The site on this GntR domain protein posed a problem of mixed chemistry. Its largely helical surface carried isoleucines, leucines and aromatic rings among glutamates, lysines and serines, so a partner had to shield hydrocarbon from water without stranding the polar groups beside it. An 80-residue helical minibinder was edited against this surface, each round starting from the best design so far, called the template. Every structure and effect described here came from computational prediction, and none was measured.

Target sequence: MNSLIDNIKAIQVESPVDKIIGQLKQLISSGQLKPGDRLPSERALSERFGLGRSYVREALLKLEFYGLLRTNPQSGTYVAGLSINVIENIISDIIKFNKDSFNSLVEARCHLEFAVVKLAAERRSEQDLAEIREAMEEYERKIESGASSAVEEDMIFHIKVAKATKSSVLESMILFIIPDLIKSIVENNVCGKDRGRRSIPEHRAIYEAIVNQDPVQAEKAMVEHLDEIWEISKAGFQKV

Starting binder sequence: SAKKFDFTKALLAGSPVEFFAQFLAHVLEHFKELIDNGATDEDFEEAFRELVADSLTPSFTDKLLPKMMDMWRLYRRARQ

Computed backbone of the complex, before any changes:
Amino acid sequence: MNSLIDNIKAIQVESPVDKIIGQLKQLISSGQLKPGDRLPSERALSERFGLGRSYVREALLKLEFYGLLRTNPQSGTYVAGLSINVIENIISDIIKFNKDSFNSLVEARCHLEFAVVKLAAERRSEQDLAEIREAMEEYERKIESGASSAVEEDMIFHIKVAKATKSSVLESMILFIIPDLIKSIVENNVCGKDRGRRSIPEHRAIYEAIVNQDPVQAEKAMVEHLDEIWEISKAGFQKV
Amino acid sequence: SAKKFDFTKALLAGSPVEFFAQFLAHVLEHFKELIDNGATDEDFEEAFRELVADSLTPSFTDKLLPKMMDMWRLYRRARQ
Repeated sequence: MNSLIDNIKAIQVESPVDKIIGQLKQLISSGQLKPGDRLPSERALSERFGLGRSYVREALLKLEFYGLLRTNPQSGTYVAGLSINVIENIISDIIKFNKDSFNSLVEARCHLEFAVVKLAAERRSEQDLAEIREAMEEYERKIESGASSAVEEDMIFHIKVAKATKSSVLESMILFIIPDLIKSIVENNVCGKDRGRRSIPEHRAIYEAIVNQDPVQAEKAMVEHLDEIWEISKAGFQKV
Repeated sequence: SAKKFDFTKALLAGSPVEFFAQFLAHVLEHFKELIDNGATDEDFEEAFRELVADSLTPSFTDKLLPKMMDMWRLYRRARQ
């Protein structure tokens, strides 16, 4: 068990900058501030918010970075129409941030899967169990037919576990990460020849923990299942 | 036909990460609907282009589509 400190959750405190951003976003989303509208000066906003000008300046800079505001140095700050370019840049940056690092993909997957398997054990339906079992058995059939690996079938097992969380956000995040991970595993020949057979009892341990609605054992089984690829990623496995 | 996703509203509601998570969850809902209707890969491509048409350029959609198609094919495979 972790020490007492490890069991203390972070306290989230919204910063003055975040509060300013939130209010301005709300005014824009409600239509009270429209594209082309001019904002009050930093000084006037500072007075209205009761906060230092540095907080206002930082908030306005962040909103300009998001494309929600545009500053003309000689005439002031205006509400911008959100342009297609801003949306596209945000999506591009998010997609690209995992592109160059196998270690980043493995790390994100592992942490997500640990949370996912606990929730699956808590929330699964009987139909979810049937689907997880079928995916487990399909993986086993693939390996027993003589295949040296079944990376896609392994990932389908994990997708079925993610579905059992009853969270479309968690399920979609797993689906987002897995195709790039499959490509990275294949391109870098990460899987050993006997990896496939070792996963059979590992999948069963995960499945049985979910059947038993035992989140602690489910997490333990998932940690053991992902340990090898996690250790490989810590060696700084390079992309090609 | 596919339902539109309001990128502006999603971005204004939260952080860029929250925005992207909402977008992915919305895409997943469309995967479920399309599977129930027997959609092909070509049907998904058309639906995805319609989903984002008001918010993304065709050129950017072309760049994004391979990633969405990867997710779709894996999800479709998993549902079989």

Round 1 made two edits, V17E/L74F. Val17, in the binder's second helix, had no stable contact with the target, while Leu74, in the fourth, lay against target Glu152, Ile159, Ile178 and Pro179. Together the edits raised predicted affinity greatly, and the variant became the template.

Glu17 found no steady partner either, but Phe74 nestled among target Met155, Ile156, Ile159, Leu175, Ile178 and Ile182. Elsewhere, binder Phe20 reached target Ile95, binder Glu29 hydrogen-bonded to target Ser168, and binder Lys32 paired with target Glu171. The ring probably filled a hydrophobic pocket more completely than leucine had, although neither edit was tested alone.

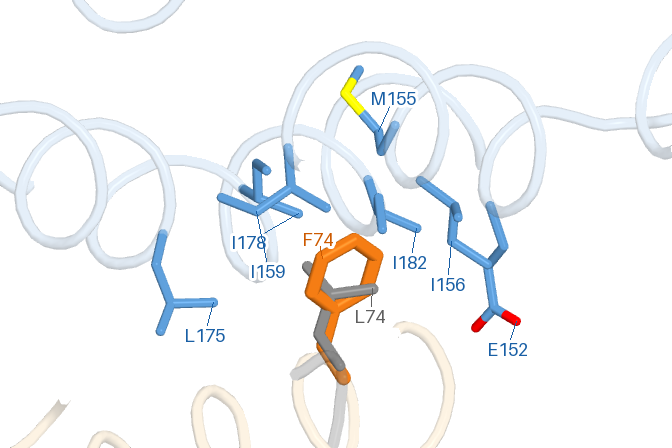
L74F, with the old side chain gray, the new one orange, and target Glu152, Met155, Ile156, Ile159, Leu175, Ile178 and Ile182 blue. Each close-up shows one of several predicted models, with close polar atoms joined by dashes; some don't hold up in repeat predictions, and the text doesn't count them.

In round 2, P16L replaced a second-helix proline that rested on target Tyr66. The model suggested that the edit hindered recognition, and the template was kept. Leu16 still met that tyrosine, and binder Leu24 and Leu64 gained target Ser172 and Ile95 respectively, while binder Phe20 lost Ile95. These exchanges did not explain the decline; proline's rigid backbone may have helped to set the start of the helix.

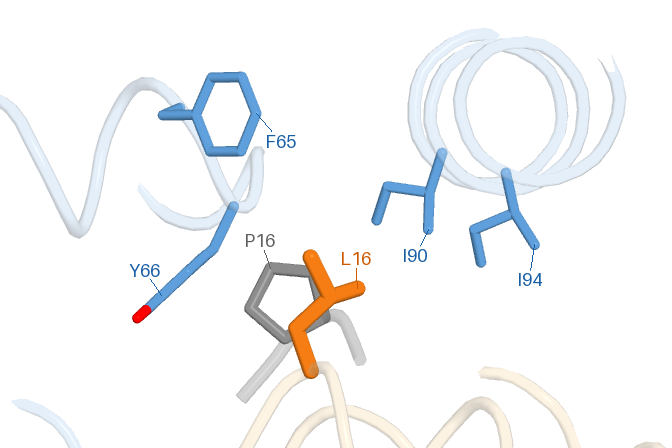
P16L beside target Phe65, Tyr66, Ile90 and Ile94.

Round 3 brought R79M to the end of the fourth helix, where arginine held its positive charge close to that of target Lys163. Under this variant, interaction was predicted to be favoured, and the edit was carried forward. Met79 lay along target Lys160 and Lys163. It probably helped by removing the repulsion and by offering a neutral surface to the hydrocarbon stems of the lysines.

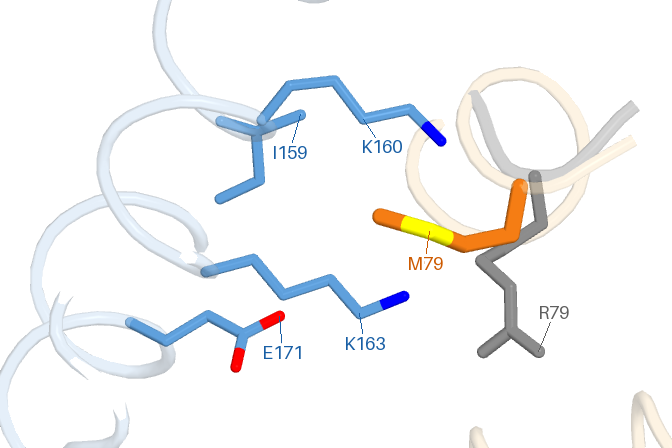
R79M with target Ile159, Lys160, Lys163 and Glu171.

Round 4 tested L24D in the second helix, where leucine leaned on target Phe176. The sequence containing it was predicted to bind far more loosely and was set aside. The variant could not be placed reliably on the target, so its contacts were unknown. A likely cause was the cost of stripping water from a carboxylate and holding it against a nonpolar ring.

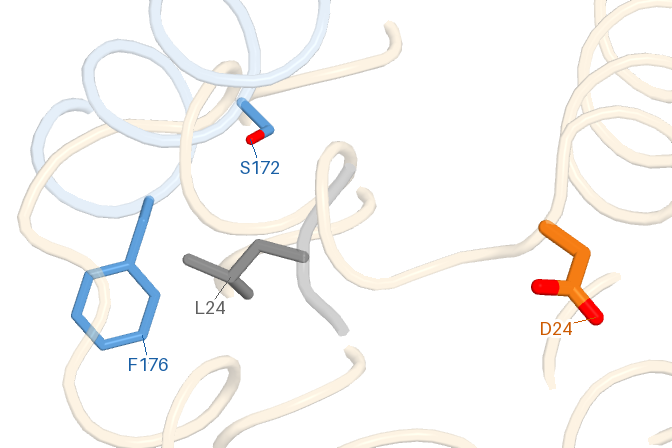
L24D near target Ser172 and Phe176, with the variant superimposed on the earlier design's pose.

Round 5 made L12I in the first helix, at a leucine touching target Ile28, Ser29 and Leu68. The edit left computed affinity about the same and was not adopted. Isoleucine met the same residues, suggesting that this patch accepted either branching pattern.

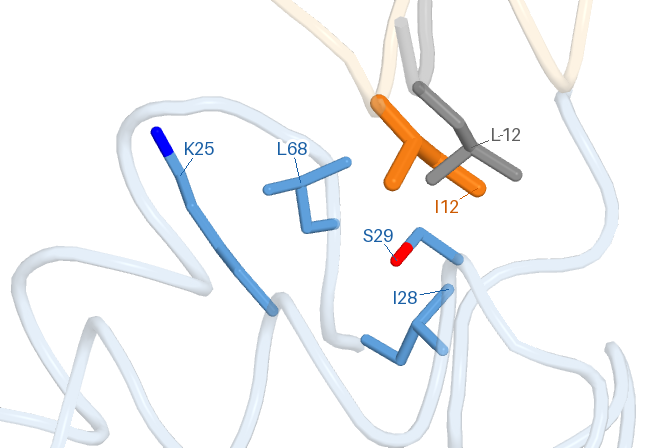
L12I with target Lys25, Ile28, Ser29 and Leu68.

In round 6, L11W changed the neighbouring leucine, which contacted target Leu82 and Ile90 and made a backbone hydrogen bond to target Lys25. The model indicated little effect on recognition, and leucine stayed. Tryptophan preserved those interactions and extended to target Tyr66. The added contact brought no evident benefit, perhaps because accommodating the large ring offset it.

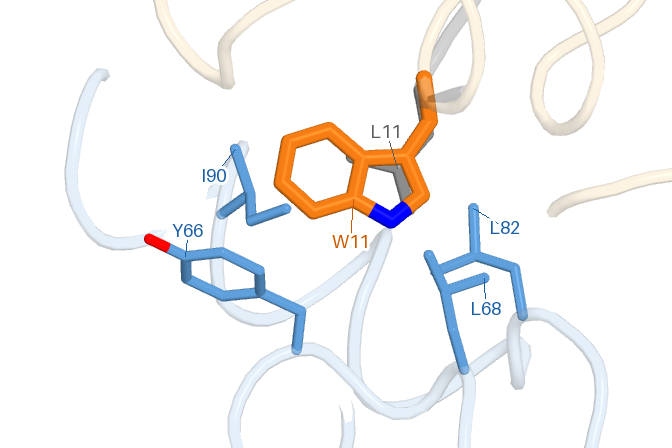
L11W among target Tyr66, Leu68, Leu82 and Ile90.

Round 7 introduced F19M in the second helix, where the ring lay across target Ile90 and Ile91. The modelled interaction was favoured, and the edit entered the template. Met19 retained only Ile90, while binder Phe7 picked up target Ile91. A slimmer, more flexible side chain may have let the surrounding hydrophobic groups settle together more comfortably.

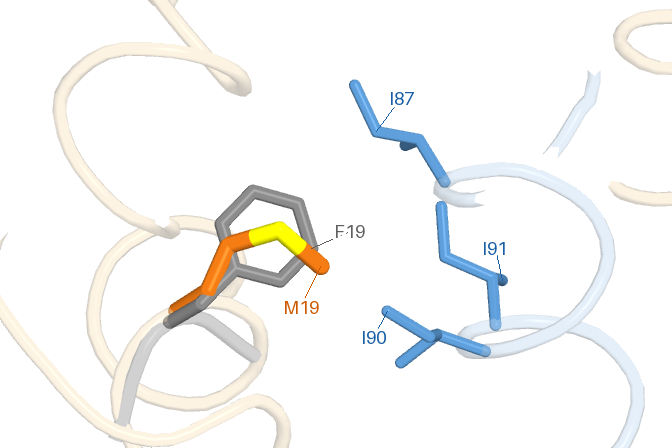
F19M with target Ile87, Ile90 and Ile91, the old binder superimposed on the new pose.

Round 8 examined M68F, at a fourth-helix methionine with no lasting target contact. This sequence was predicted to bind about as tightly as the template, which was retained. Phe68 also stayed clear of the target, so its ring presumably had little to contribute.

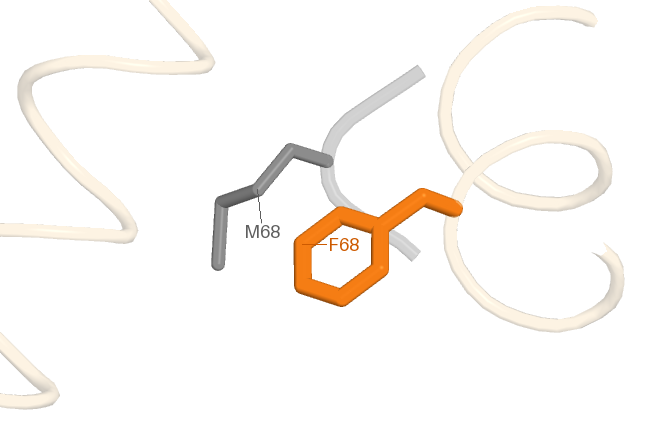
M68F, with no target residue near enough to be drawn.

In round 9, R77K replaced a fourth-helix arginine that formed salt bridges with target Glu152 and Glu153 and touched target Ile156. The edit kept predicted affinity essentially unchanged and was not taken up. Lysine engaged only Glu152, through both packing and a salt bridge. The arginine's further contacts apparently added little, as is often the case for ion pairs that compete with water.

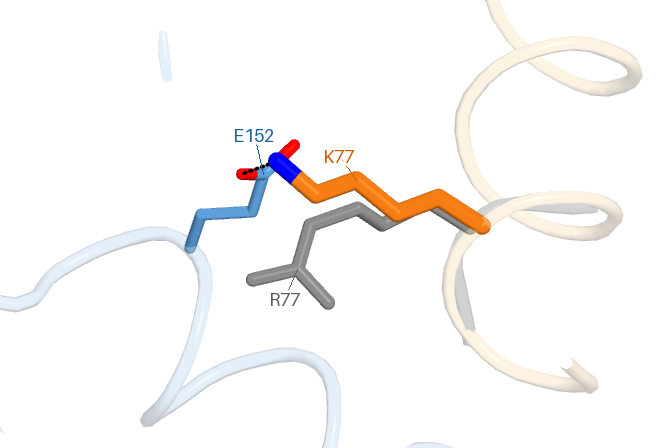
R77K and target Glu152, with the old binder overlaid on the new pose.

Round 10 applied Q22D to a second-helix glutamine that grazed target Val169. According to the model, recognition was scarcely affected, and the template stood. Asp22 had no persistent partner, and binder Phe20 lost touch with target Ile91. Aspartate was probably tolerated here, unlike at binder position 24, because it lay at the margin of the interface and could stay hydrated.

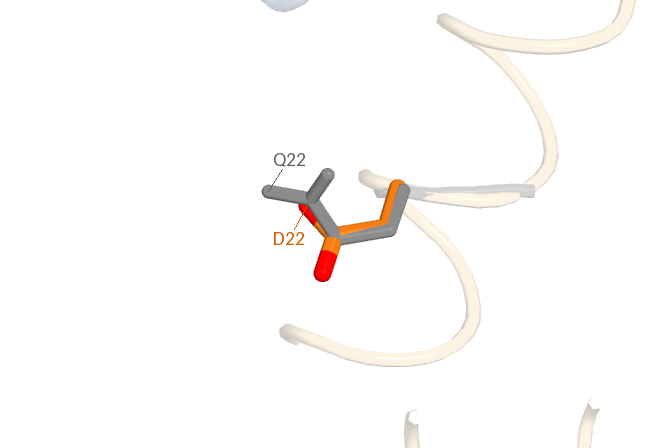
Q22D, with the old binder overlaid on the new pose and no target residue close enough to show.

Round 11 placed T8E in the first helix, where threonine just brushed target Ile87. Under this variant, interaction was expected to be largely unaffected, and threonine was kept. Glu8 rested on target Leu82, possibly using its methylene groups while leaving its charge in water.

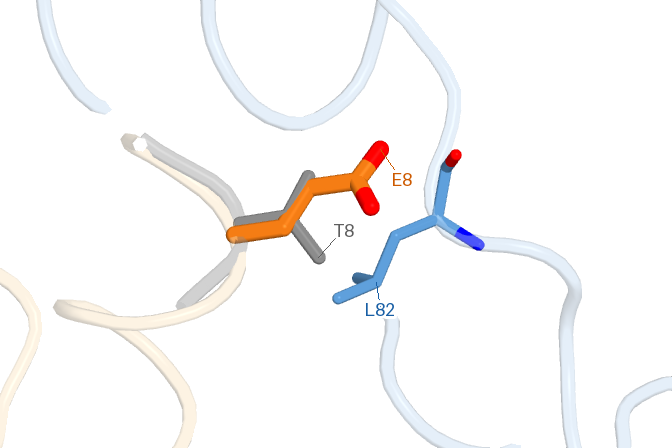
T8E beside target Leu82, with the old binder fitted onto the new pose.

Round 12 made L64V in the fourth helix, at a leucine in marginal contact with target Ile95. The sequence bound with much the same computed tightness and went no further. Valine settled against Ile95 despite being shorter, which suggested some latitude in side-chain length there.

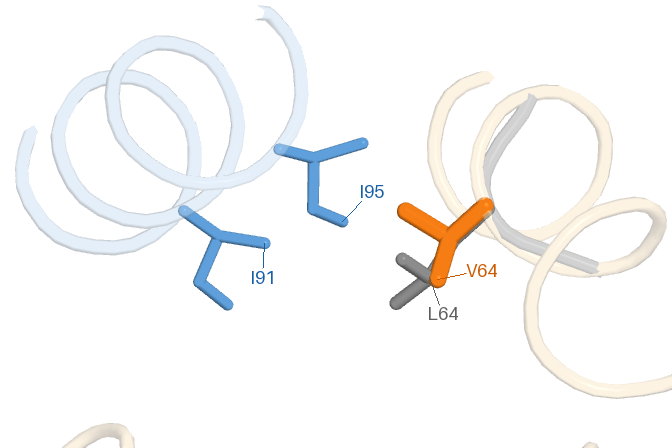
L64V near target Ile91 and Ile95, with the old binder fitted onto the new pose.

Round 13 combined F31M/L51I/S55M. Phe31, in the binder's second helix, sat against target Leu175, whereas Leu51 in its third helix and Ser55 in the following loop had no steady target partners. The combination raised predicted affinity and became the template.

Met31 only skimmed target Leu175, Ile51 remained out of contact, and Met55 lightly touched target Ile84. Such sparse contacts did not account for the gain. Better packing within the binder was one possibility, but no single edit could be given the credit.

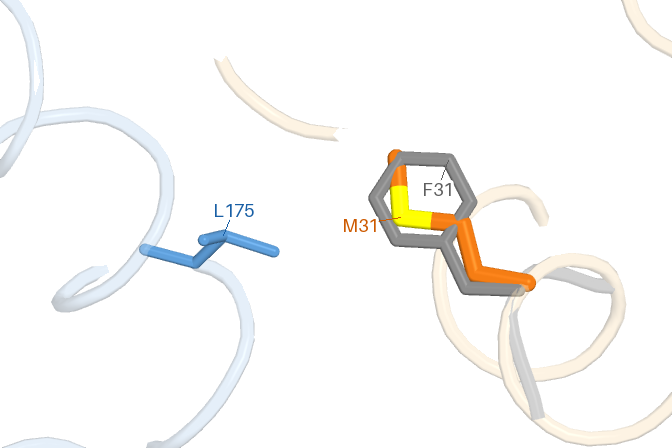
F31M and target Leu175, with the old binder superimposed on the new pose.

In round 14, A78Y replaced a fourth-helix alanine that touched target Ile156 and hydrogen-bonded through its backbone to target Lys160. The model suggested that the edit hindered recognition, so alanine remained.

Tyr78 kept both interactions, reached target Ile159 and Leu175, and hydrogen-bonded to target Glu171. Binder Leu11 and Met68 also gained target Leu68 and Phe176 respectively. However, binder Tyr75 lost its packing against Ile159 and Glu171, along with its own hydrogen bond to that glutamate. The new tyrosine appeared to have displaced a neighbour that was better placed to do the same work.

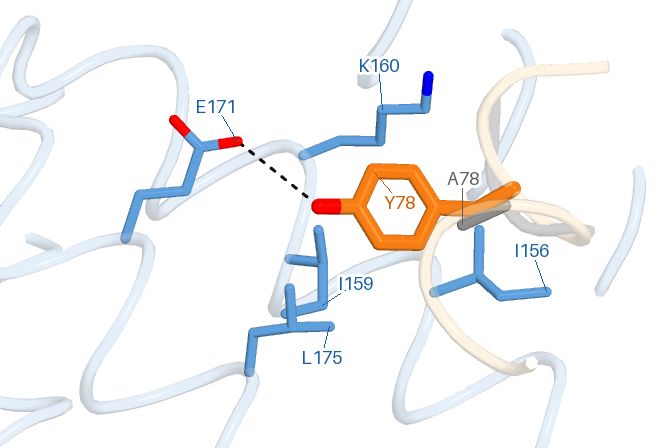
A78Y among target Ile156, Ile159, Lys160, Glu171 and Leu175.

Round 15 tested M71I, at a fourth-helix methionine lying over target Leu175 and Phe176. Interaction was predicted to be disfavoured, and the edit was dropped. Isoleucine held those partners and added target Pro179, while binder Phe74 gained target Glu152, so lost contacts were not the explanation. Branching close to the backbone may have suited the helix, or the available space, less well than methionine's pliable chain.

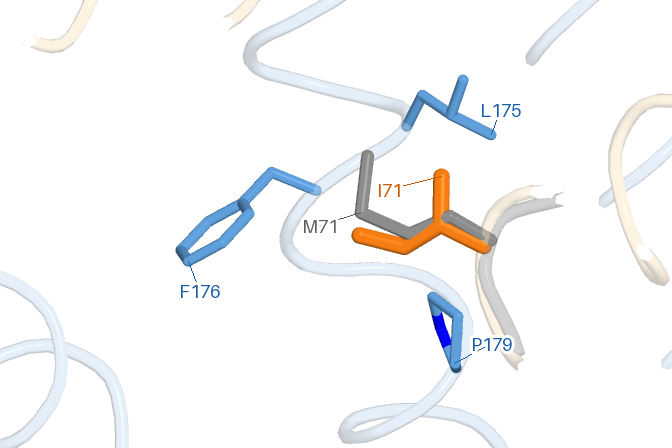
M71I with target Leu175, Phe176 and Pro179.

Round 16 applied L12I to the updated template, whose leucine still touched target Ile28, Ser29 and Leu68. The edit again left predicted affinity about level and was not retained. This time Ile12 met only Ile28 and Ser29, and binder Phe74 gained target Glu152. The similar result in both backgrounds supported the view that this patch did not distinguish the isomers.

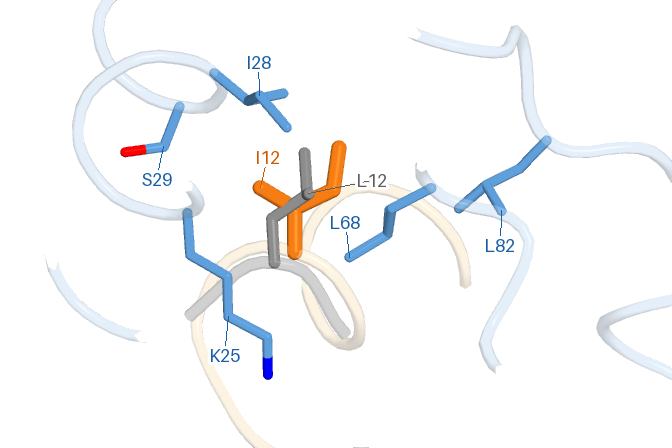
L12I beside target Lys25, Ile28, Ser29, Leu68 and Leu82.

The best design of the series was that of round 13. It carried V17E/F19M/F31M/L51I/S55M/L74F/R79M, ranked far above the starting binder, and had a confidently predicted interface.

Its sequence: SAKKFDFTKALLAGSPEEMFAQFLAHVLEHMKELIDNGATDEDFEEAFREIVADMLTPSFTDKLLPKMMDMWRFYRRAMQ

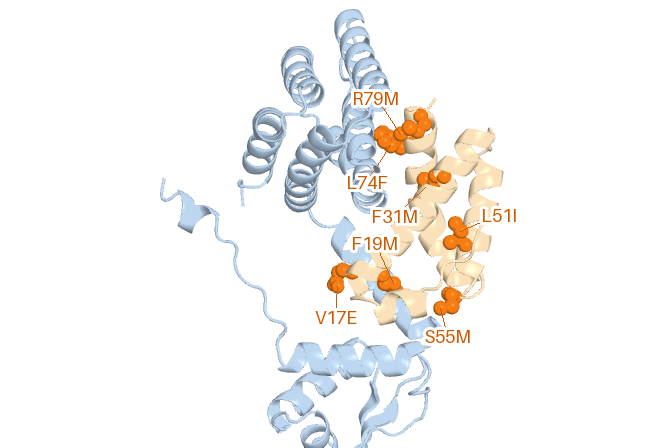
The whole final complex, with the target pale blue, the binder pale orange, and side chains that differ from the start as orange spheres.

Overall, the predictions favoured a binder with a broad hydrophobic face edged by complementary polar groups. Its fourth helix placed an aromatic Phe74 in the pocket around target Ile159 and Ile178, a flexible Met71 over target Leu175 and Phe176, and Tyr75 against target Glu171. A small Ala78 left room for that tyrosine, and a neutral Met79 suited the target's lysines. From the second helix, nonpolar Phe20 and Leu24 covered target Phe176, while binder Phe7, Leu11, Met19 and Phe60 lined the target's stretch from Ile87 to Ile91. Binder Lys32, Lys67, Asp70 and Arg77 met opposite charges on target Glu171, Asp180, Lys183 and Glu152 respectively, though only the last pair was probed.

The predictions argued against aspartate at binder position 24, a positive charge at 79, a bulky ring at 78, isoleucine at 71 and leucine in place of Pro16. They were indifferent to the edits tried at 8, 11, 12, 22, 64, 68 and 77. Additional contacts alone were a poor guide: the favoured side chains appeared to be those that matched the local polarity and left their neighbours room to pack.